# Substitutions at the interface between an antibody Fv and a HicB-like antitoxin

A leucine set among the glutamates of an acidic helix marked the binding site on the target, a HicB-like antitoxin of toxin-antitoxin system domain-containing protein. The binder was an antibody Fv. All structures and effects described here were predicted computationally and, though plausible, have not been verified by measurement.

Target sequence: MYIKFESYFDGNYWCARGIGVDIFTQGKSLDELMSNIQEAVELHYEDELERGESITILTLQEYEVRSHARAASC

Starting design: VH: QVQLVQSGAEVKKPGSSVKVSCKASGYSFSISAFSWVRQAPGQGLEWIGGIFVRRDKINYNAKFQGRVTITVDKSTTTAYMELSSLRSEDTAVYFCARLSFLGAGYVFDVWGQGTTVTVSS VL: DIQMTQSPSSLSASVGDRVTITCKASQSIHFSLAWYQQKPGKAPKFLIYAADKLYSGVPDRFSGSGSGTDFTLTISSLQPEDFATYFCQQSFTTPLTFGQGTKLEIK

Computed backbone of the complex, before any changes:
């Protein structure tokens, strides 16, 4: 099964919001965010994983190249 | 329906160790992560630590680091918590719980019945 | 560590009353907050996740609100089975921490 996230930096944290799934998480780095996404998905979909379903995580990375604009918040 | 069944009450002397078990029973579905939470008499809840079973990743509350060991036997779906160098302030009910993730955070959605540990001279 | 402070520490109320319990975080936890109910001699029971979402099977007289540092649990019409101690819990960062609890006594 495919689980999709939008990832973005809010000025303080790298954030991920599920697309079509109610999962939100954050990390201080992209590496930490990816780890936290995997943990959240594994715990959220424990029953599916127990049935032998595999999960593919797709992330859409939002990255602002800015001149001096204000940062968004989570 | 998952049930977490813990080992029985323990009375321990200061300086000794205690090892508490927590077994999935009734319906043994996948348990991706176990956590341990304690409650001293008349007090609030304190997270001790937990283990992510698939990754063999253990997180300890720094307060207990060096005195606590959390392990899991995957073949029996049983988690263990061992607390060493016991002191009277370690007297508490020790709960195991299943860690889950809902919305924006880790939650404890299934709890064991608790194990009373009494530390007295 | 993020400290969670609940108020009041205890309260008494009558059946049918509306009660509100507050929880304050020592720093922003966004909406990474859960609520639990614990009756004497029992393990806690999970009520609310993500500050305002009811867990399956929880009566709709329970509701949660808040974000950032200030959160509330509301029971809209208190029932006899609602006397218990209530805990908030943050999961924004480790260590996971709980409020000290609010004991709700029914008059």
């Amino acid at each position: 099964m495919y689980i999709k996230f939008e990832s973005y930096f809010d000025g303080n944290y790298w954030c991920a919001r599920g697309i079509g799934v109610d999962i939100f998480t954050q990390g201080k780095s992209l590496d930490e965010l990816m780890s936290n996404i995997q943990e959240a998905v594994e715990l959220h979909y424990e029953d599916e994983l127990e049935r032998g379903e595999s999960i593919t995580i797709l992330t859409l990375q939002e990255y602002e190249v800015r001149s001096h604009a204000r940062a968004a918040s989570c | 329906q998952v049930q977490l069944v813990q080992s029985g009450a323990e009375v321990k002397k200061p300086g000794s160790s205690v090892k508490v078990s927590c077994k999935a029973s009734g319906y043994s579905f996948s348990i991706s992560a176990f956590s341990w939470v304690r409650q001293a008499p008349g007090q609030g809840l304190e997270w001790i630590g937990g283990i992510f079973v698939r990754r063999d990743k253990i997180n300890y509350n720094a307060k207990f680091q060096g005195r606590v060991t959390i392990t899991v036997d995957k073949s029996t779906t049983t988690a263990y918590m061992e607390l060493s160098s016991l002191r009277s302030e370690d007297t508490a009910v020790y709960f195991c719980a299943r860690l889950s993730f809902l919305g924006a955070g880790y939650v404890f959605d299934v709890w064991g019945q608790g194990t009373t540990v009494t530390v007295s001279s | 560590d993020i400290q969670m402070t609940q108020s009041p520490s205890s309260l008494s109320a009558s059946v049918g009353d509306r009660v509100t319990i507050t929880c304050k975080a020592s720093q922003s936890i966004h909406f990474s907050l859960a609520w639990y109910q614990q009756k004497p001699g029992k393990a806690p029971k999970f009520l609310i996740y993500a500050a305002d979402k009811l867990y399956s099977g929880v009566p709709d007289r329970f509701s949660g609100s808040g974000s950032g540092t200030d959160f509330t649990l509301t029971i809209s019409s208190l029932q006899p089975e609602d006397f218990a101690t209530y805990f908030c819990q943050q999961s924004f960062t480790t260590p996971l921490t709980f409020g000290q609890g609010t004991k709700l006594e029914i008059k």

Binder residues carry the prefix H: (heavy chain) or L: (light chain), and target residues carry none. Numbering runs sequentially along each chain rather than following an antibody scheme.

In the starting design, that leucine, Leu43, lay against H:Phe52, H:Leu99, H:Phe101 and H:Tyr106, while nearby Glu39 and Glu42 formed salt bridges with H:Lys57 and H:Arg55. CDR-H3 also made backbone hydrogen bonds to Asp22 and Phe24, and L:Phe92 covered Tyr13 and Gln26.

## The acidic helix and the Tyr13 patch

The first candidate combined H:S100K and L:T93F, which together were predicted to improve binding. H:Ser100 had only grazed Leu43, whereas the longer, positively charged lysine formed a salt bridge with Glu46. L:Thr93 had made no stable contact, and its replacement lay across Tyr13, Gln26 and Lys28. Either gain could have outweighed the loss of a backbone hydrogen bond between H:Gly103 and Asp22. This candidate became the working design.

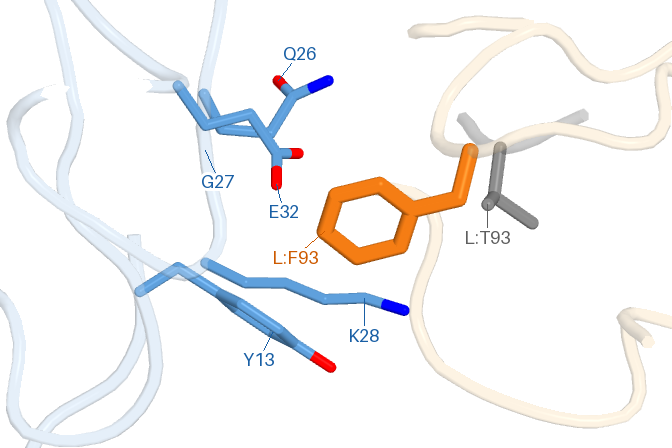
L:T93F near Tyr13, Gln26 and Lys28, with the old side chain in gray, the new one in orange and target residues in blue. Here and below, any dashes link polar atoms that lie close in one sampled model; the discussion ignores those that don't recur across predictions.

The variant carrying H:F52K and L:F93D was modelled to bind about as tightly as the working design. The lysine traded the ring's packing against Leu43 for a salt bridge with Glu39, while the aspartate gave up the Tyr13 patch. H:Leu99 also lost its hold on Leu43. The new charge pair may have offset the lost packing, but neither substitution was kept.

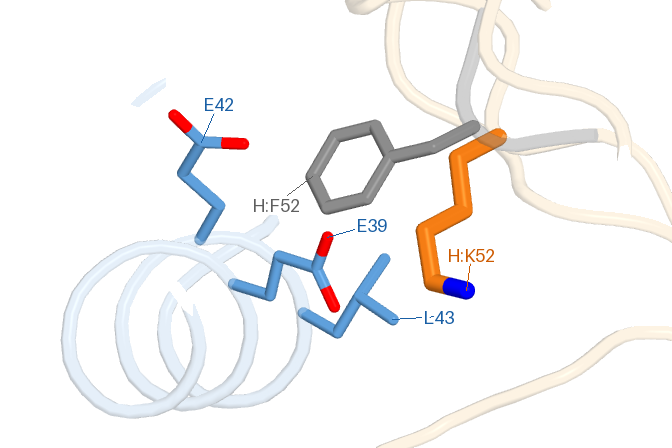
H:F52K near Glu39, Glu42 and Leu43.

Together, H:R54W, H:K100N and H:Y106R appeared to diminish predicted affinity greatly. The tryptophan added a hydrogen bond to Glu42 and packing against Leu43, but H:Asn100 lost the salt bridge to Glu46. H:Arg106 paired with Glu39, where the tyrosine had both hydrogen-bonded to that residue and covered Leu43. H:Ile31 and H:Ala33 also lost contacts with Leu49 and Leu43, suggesting that the new interactions came with a poorer fit along the helix.

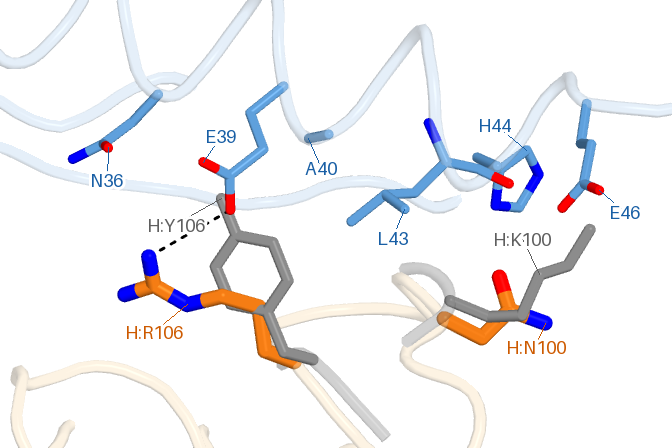
H:Y106R and H:K100N near Glu39, Leu43 and Glu46.

## CDR-H3 beside Leu43

When introduced alone, H:F101V was predicted to impair binding severely. The phenylalanine had spanned from Ala40 on the helix to Ile23 and Phe24. Valine kept the backbone hydrogen bond to His44 but touched only the helix, at Ala40, Leu43 and His44, and the backbone bond of H:Gly103 shifted from Phe24 to Asp22. The short, branched side chain probably could not bridge the two parts of the site.

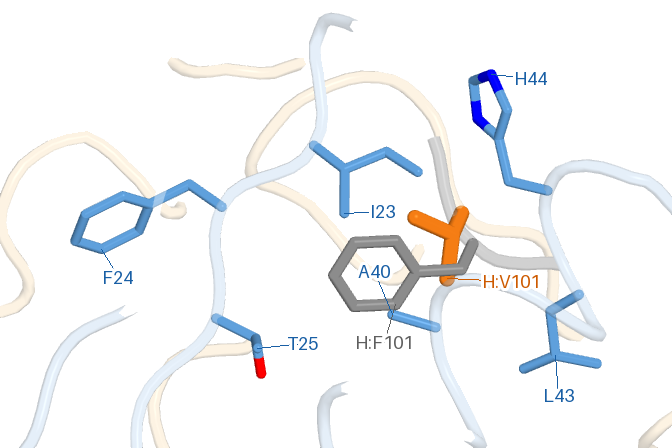
H:F101V near Ile23, Phe24, Ala40 and Leu43.

The H:K100W variant was computed to bind far less tightly than the working design. It removed the charge that had paired with Glu46 and put a bulky ring in its place. Crowding was a plausible cause, but the complex could not be modelled reliably, so the tryptophan's contacts remained unknown.

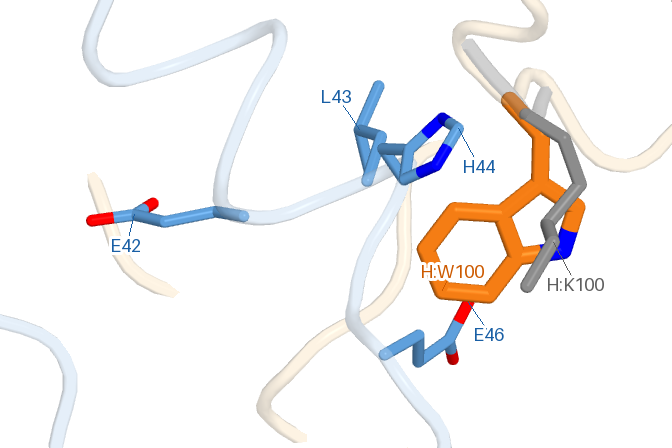
H:K100W laid onto the earlier design's pose, near Glu42, Leu43 and Glu46.

## The strand and the neighbouring helix

The pair H:R54H and L:F92M seemed to lower the expected affinity. Histidine barely reached Glu42, against which the arginine had rested. Methionine still covered Tyr13 and Gln26, but the backbone hydrogen bond to Gln26 disappeared. Contacts along the helix also rearranged, with H:Ile31 leaving Glu46 and Leu49, so the loss could not be assigned to either substitution.

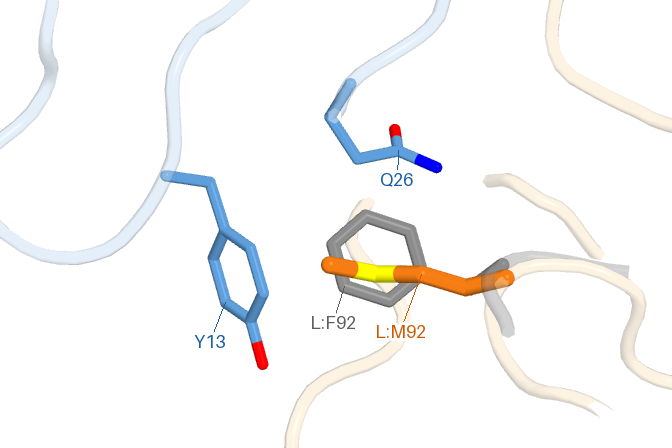
L:F92M near Tyr13 and Gln26.

On its own, H:G103S improved predicted binding. Serine preserved the glycine's backbone hydrogen bond with Phe24 and added a hydrogen bond to Asp22, and L:Phe93 gained contact with Gly27. A small hydroxyl side chain can donate to a carboxylate, and here it apparently fitted without disturbing the pairing with the strand. The substitution joined the working design.

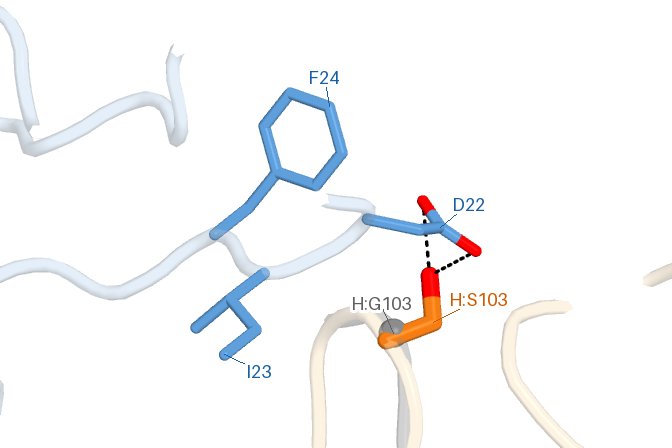
H:G103S near Asp22, Ile23 and Phe24.

The candidate with H:L99E and H:F101M was expected to bind much more weakly than the working design. Glutamate gave up the leucine's packing against Leu43 and brought a negative charge near Glu46, where repulsion was likely. Methionine held on to the helix but, like valine earlier, lost Ile23. The hydrogen bond from H:Tyr106 to Glu39 also disappeared.

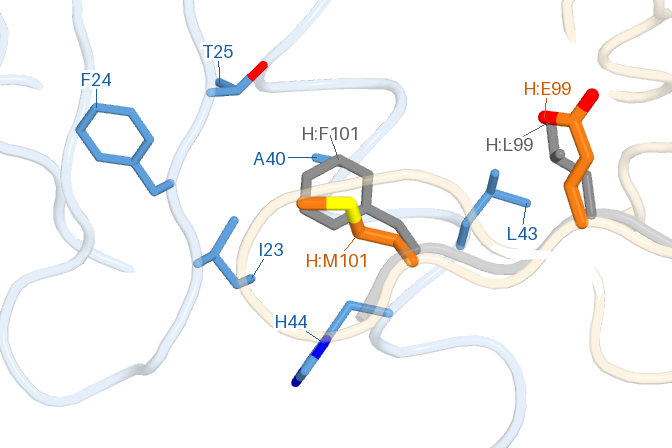
H:F101M and H:L99E near Ile23, Ala40, Leu43 and His44.

## The Asp10 loop and the surroundings of Leu43

In combination, H:F52A, H:L99V and L:H30Y appeared to enhance modelled affinity. L:His30 had no persistent contact in the working design, whereas tyrosine hydrogen-bonded to Asp10 and lay against Tyr13. The two smaller heavy-chain residues largely withdrew from Leu43, while H:Arg55 and H:Tyr106 gained packing against Glu42 and Glu39, respectively. The new tyrosine offered the simplest explanation, although it was never tested alone. All three substitutions were carried forward.

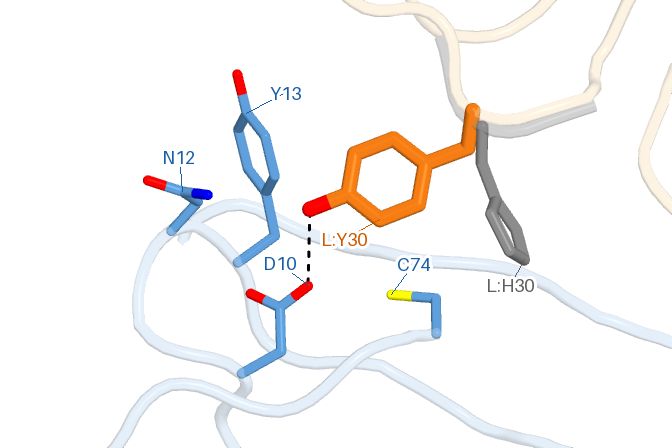
L:H30Y near Asp10, Asn12 and Tyr13.

When introduced into this binder, H:A33S and H:Y106N were predicted to impair binding. H:Ala33 and H:Tyr106 had both packed against Leu43, and their polar replacements only brushed it. Asparagine also lost the tyrosine's hydrogen bond and packing with Glu39. It was probably too short for a position where a ring and a hydroxyl had served neighbouring nonpolar and charged residues.

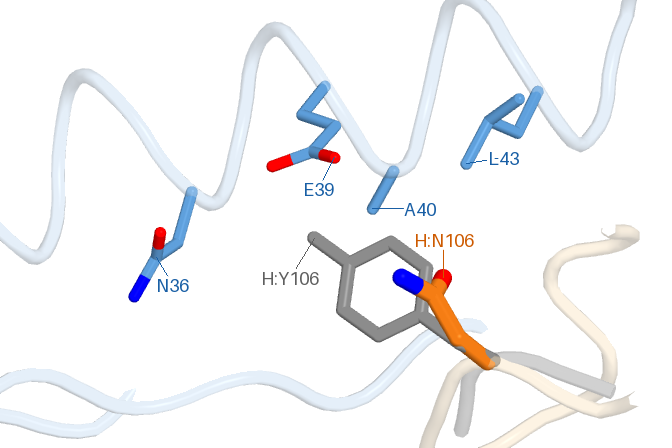
H:Y106N near Glu39, Ala40 and Leu43.

## The CDR-H3 loop

The variant bearing H:K100H, H:S103R and H:Y106F was computed to bind far less tightly and yielded no dependable structure. H:Lys100 had by then only marginal contact with Leu43 and Glu46, but H:Ser103 and H:Tyr106 had hydrogen-bonded to Asp22 and Glu39. Removing both hydroxyls and placing a long arginine beside the strand may have unsettled the loop, though no new contacts could be examined.

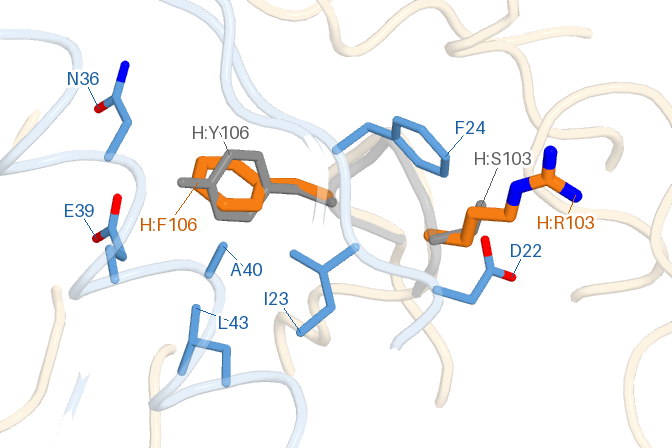
H:S103R and H:Y106F laid onto the earlier design's pose, near Asp22, Phe24, Glu39 and Leu43.

H:F101P seemed to diminish predicted affinity sharply, and again the binder could not be placed with confidence. The phenylalanine had contacted Ile23, Ala40 and Leu43 while its backbone hydrogen-bonded to Leu43 and His44. Proline lacks both the aromatic ring and an amide hydrogen, and it restricts the backbone, so it probably compromised both kinds of interaction.

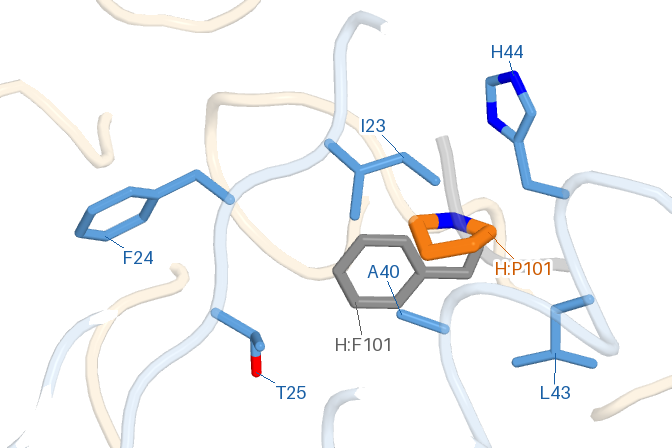
H:F101P near Ile23, Ala40, Leu43 and His44.

## The rim of the interface

Introduced together, H:Y27N, H:L102Q and H:A104V weakened computed binding. H:Asn27 hydrogen-bonded to Glu46, where the tyrosine had only skimmed Asp47 and Glu50. H:Val104 met Phe24 more fully than alanine had, and H:Gln102, like the leucine, scarcely touched His44. These local changes did not explain the decline, although elsewhere H:Arg55 lost packing against Glu42 and L:Phe31 against Phe24.

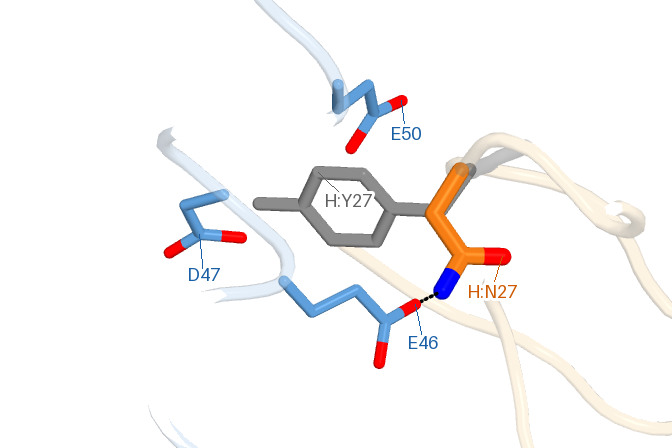
H:Y27N near Glu46, Asp47 and Glu50.

The H:R54L variant was predicted to bind about as tightly as the working design and was not adopted. Leucine kept the arginine's packing against Glu42 without its salt bridge. That charge pair therefore seemed to contribute little, as is common where water competes for both partners.

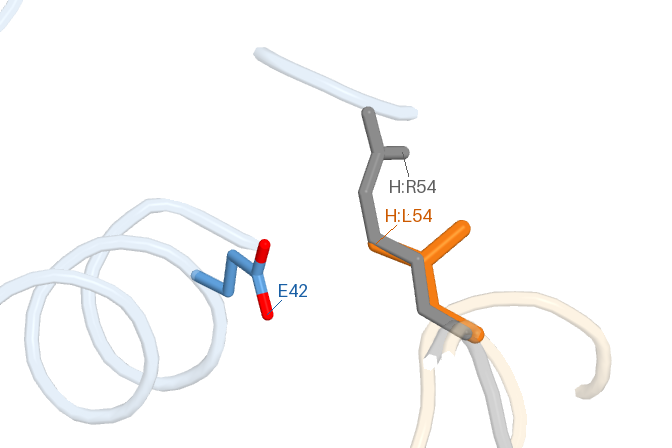
H:R54L near Glu42.

The set of H:F34I, L:Y30F and L:F93E appeared to reduce modelled affinity. Lacking the hydroxyl, L:Phe30 lost the bond to Asp10 and contacted Cys74 instead of Tyr13. L:Glu93 replaced broad packing against Tyr13, Gln26 and Lys28 with a salt bridge to Lys28. Uncovering Tyr13 was a likely cause. Neither H:Phe34 nor H:Ile34 engaged the target, but an effect within the heavy chain could not be excluded.

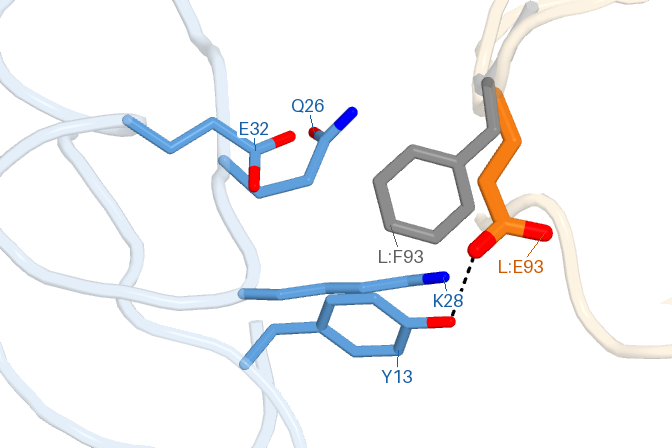
L:F93E near Tyr13, Gln26 and Lys28.

When introduced alone, L:Q27M had no appreciable effect on predicted binding and was not retained. Glutamine had hydrogen-bonded to Tyr13, which methionine only grazed, and H:Arg54 lost its packing against Glu42. Both contacts appeared dispensable in this setting.

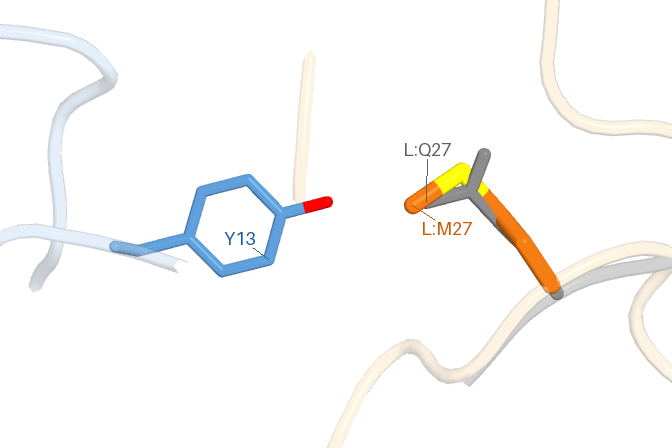
L:Q27M near Tyr13.

## The whole interface

The best design carried H:F52A, H:L99V, H:S100K, H:G103S, L:H30Y and L:T93F. It was predicted to bind far better than the starting design, and its interface was modelled with confidence.

Final design: VH: QVQLVQSGAEVKKPGSSVKVSCKASGYSFSISAFSWVRQAPGQGLEWIGGIAVRRDKINYNAKFQGRVTITVDKSTTTAYMELSSLRSEDTAVYFCARVKFLSAGYVFDVWGQGTTVTVSS VL: DIQMTQSPSSLSASVGDRVTITCKASQSIYFSLAWYQQKPGKAPKFLIYAADKLYSGVPDRFSGSGSGTDFTLTISSLQPEDFATYFCQQSFFTPLTFGQGTKLEIK

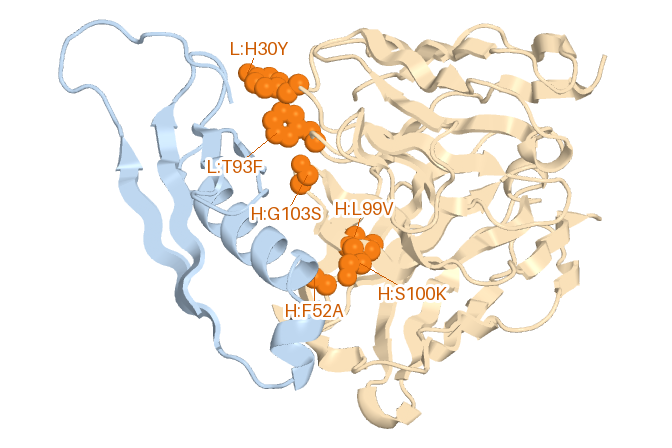
The final complex, with the target in pale blue, the binder in pale orange and the side chains that differ from the start as orange spheres.

At the centre of the site, the predictions favored a large aromatic residue, H:Phe101, reaching from the helix to Ile23 with its backbone free to hydrogen-bond. They also favored a small donor, H:Ser103, beside Asp22. Evidence from combined substitutions supported tyrosines wherever an acid adjoined a nonpolar surface, with H:Tyr106 at Glu39 and Leu43, and L:Tyr30 at Asp10 and Tyr13. L:Phe92 and L:Phe93 completed the aromatic cover of Tyr13 and Gln26, although losing L:Phe93 was tolerated alongside H:F52K. Along the helix, H:Ile31 and H:Ala33 supplied nonpolar contact and H:Lys57 paired with Glu39, while H:Arg54 could give way to leucine.

The predictions disfavored valine or proline in place of H:Phe101 and tryptophan in place of H:Lys100. Candidates that replaced H:Tyr106 or put an acid near Glu46 also fared poorly, and added salt bridges did not reliably compensate for lost packing.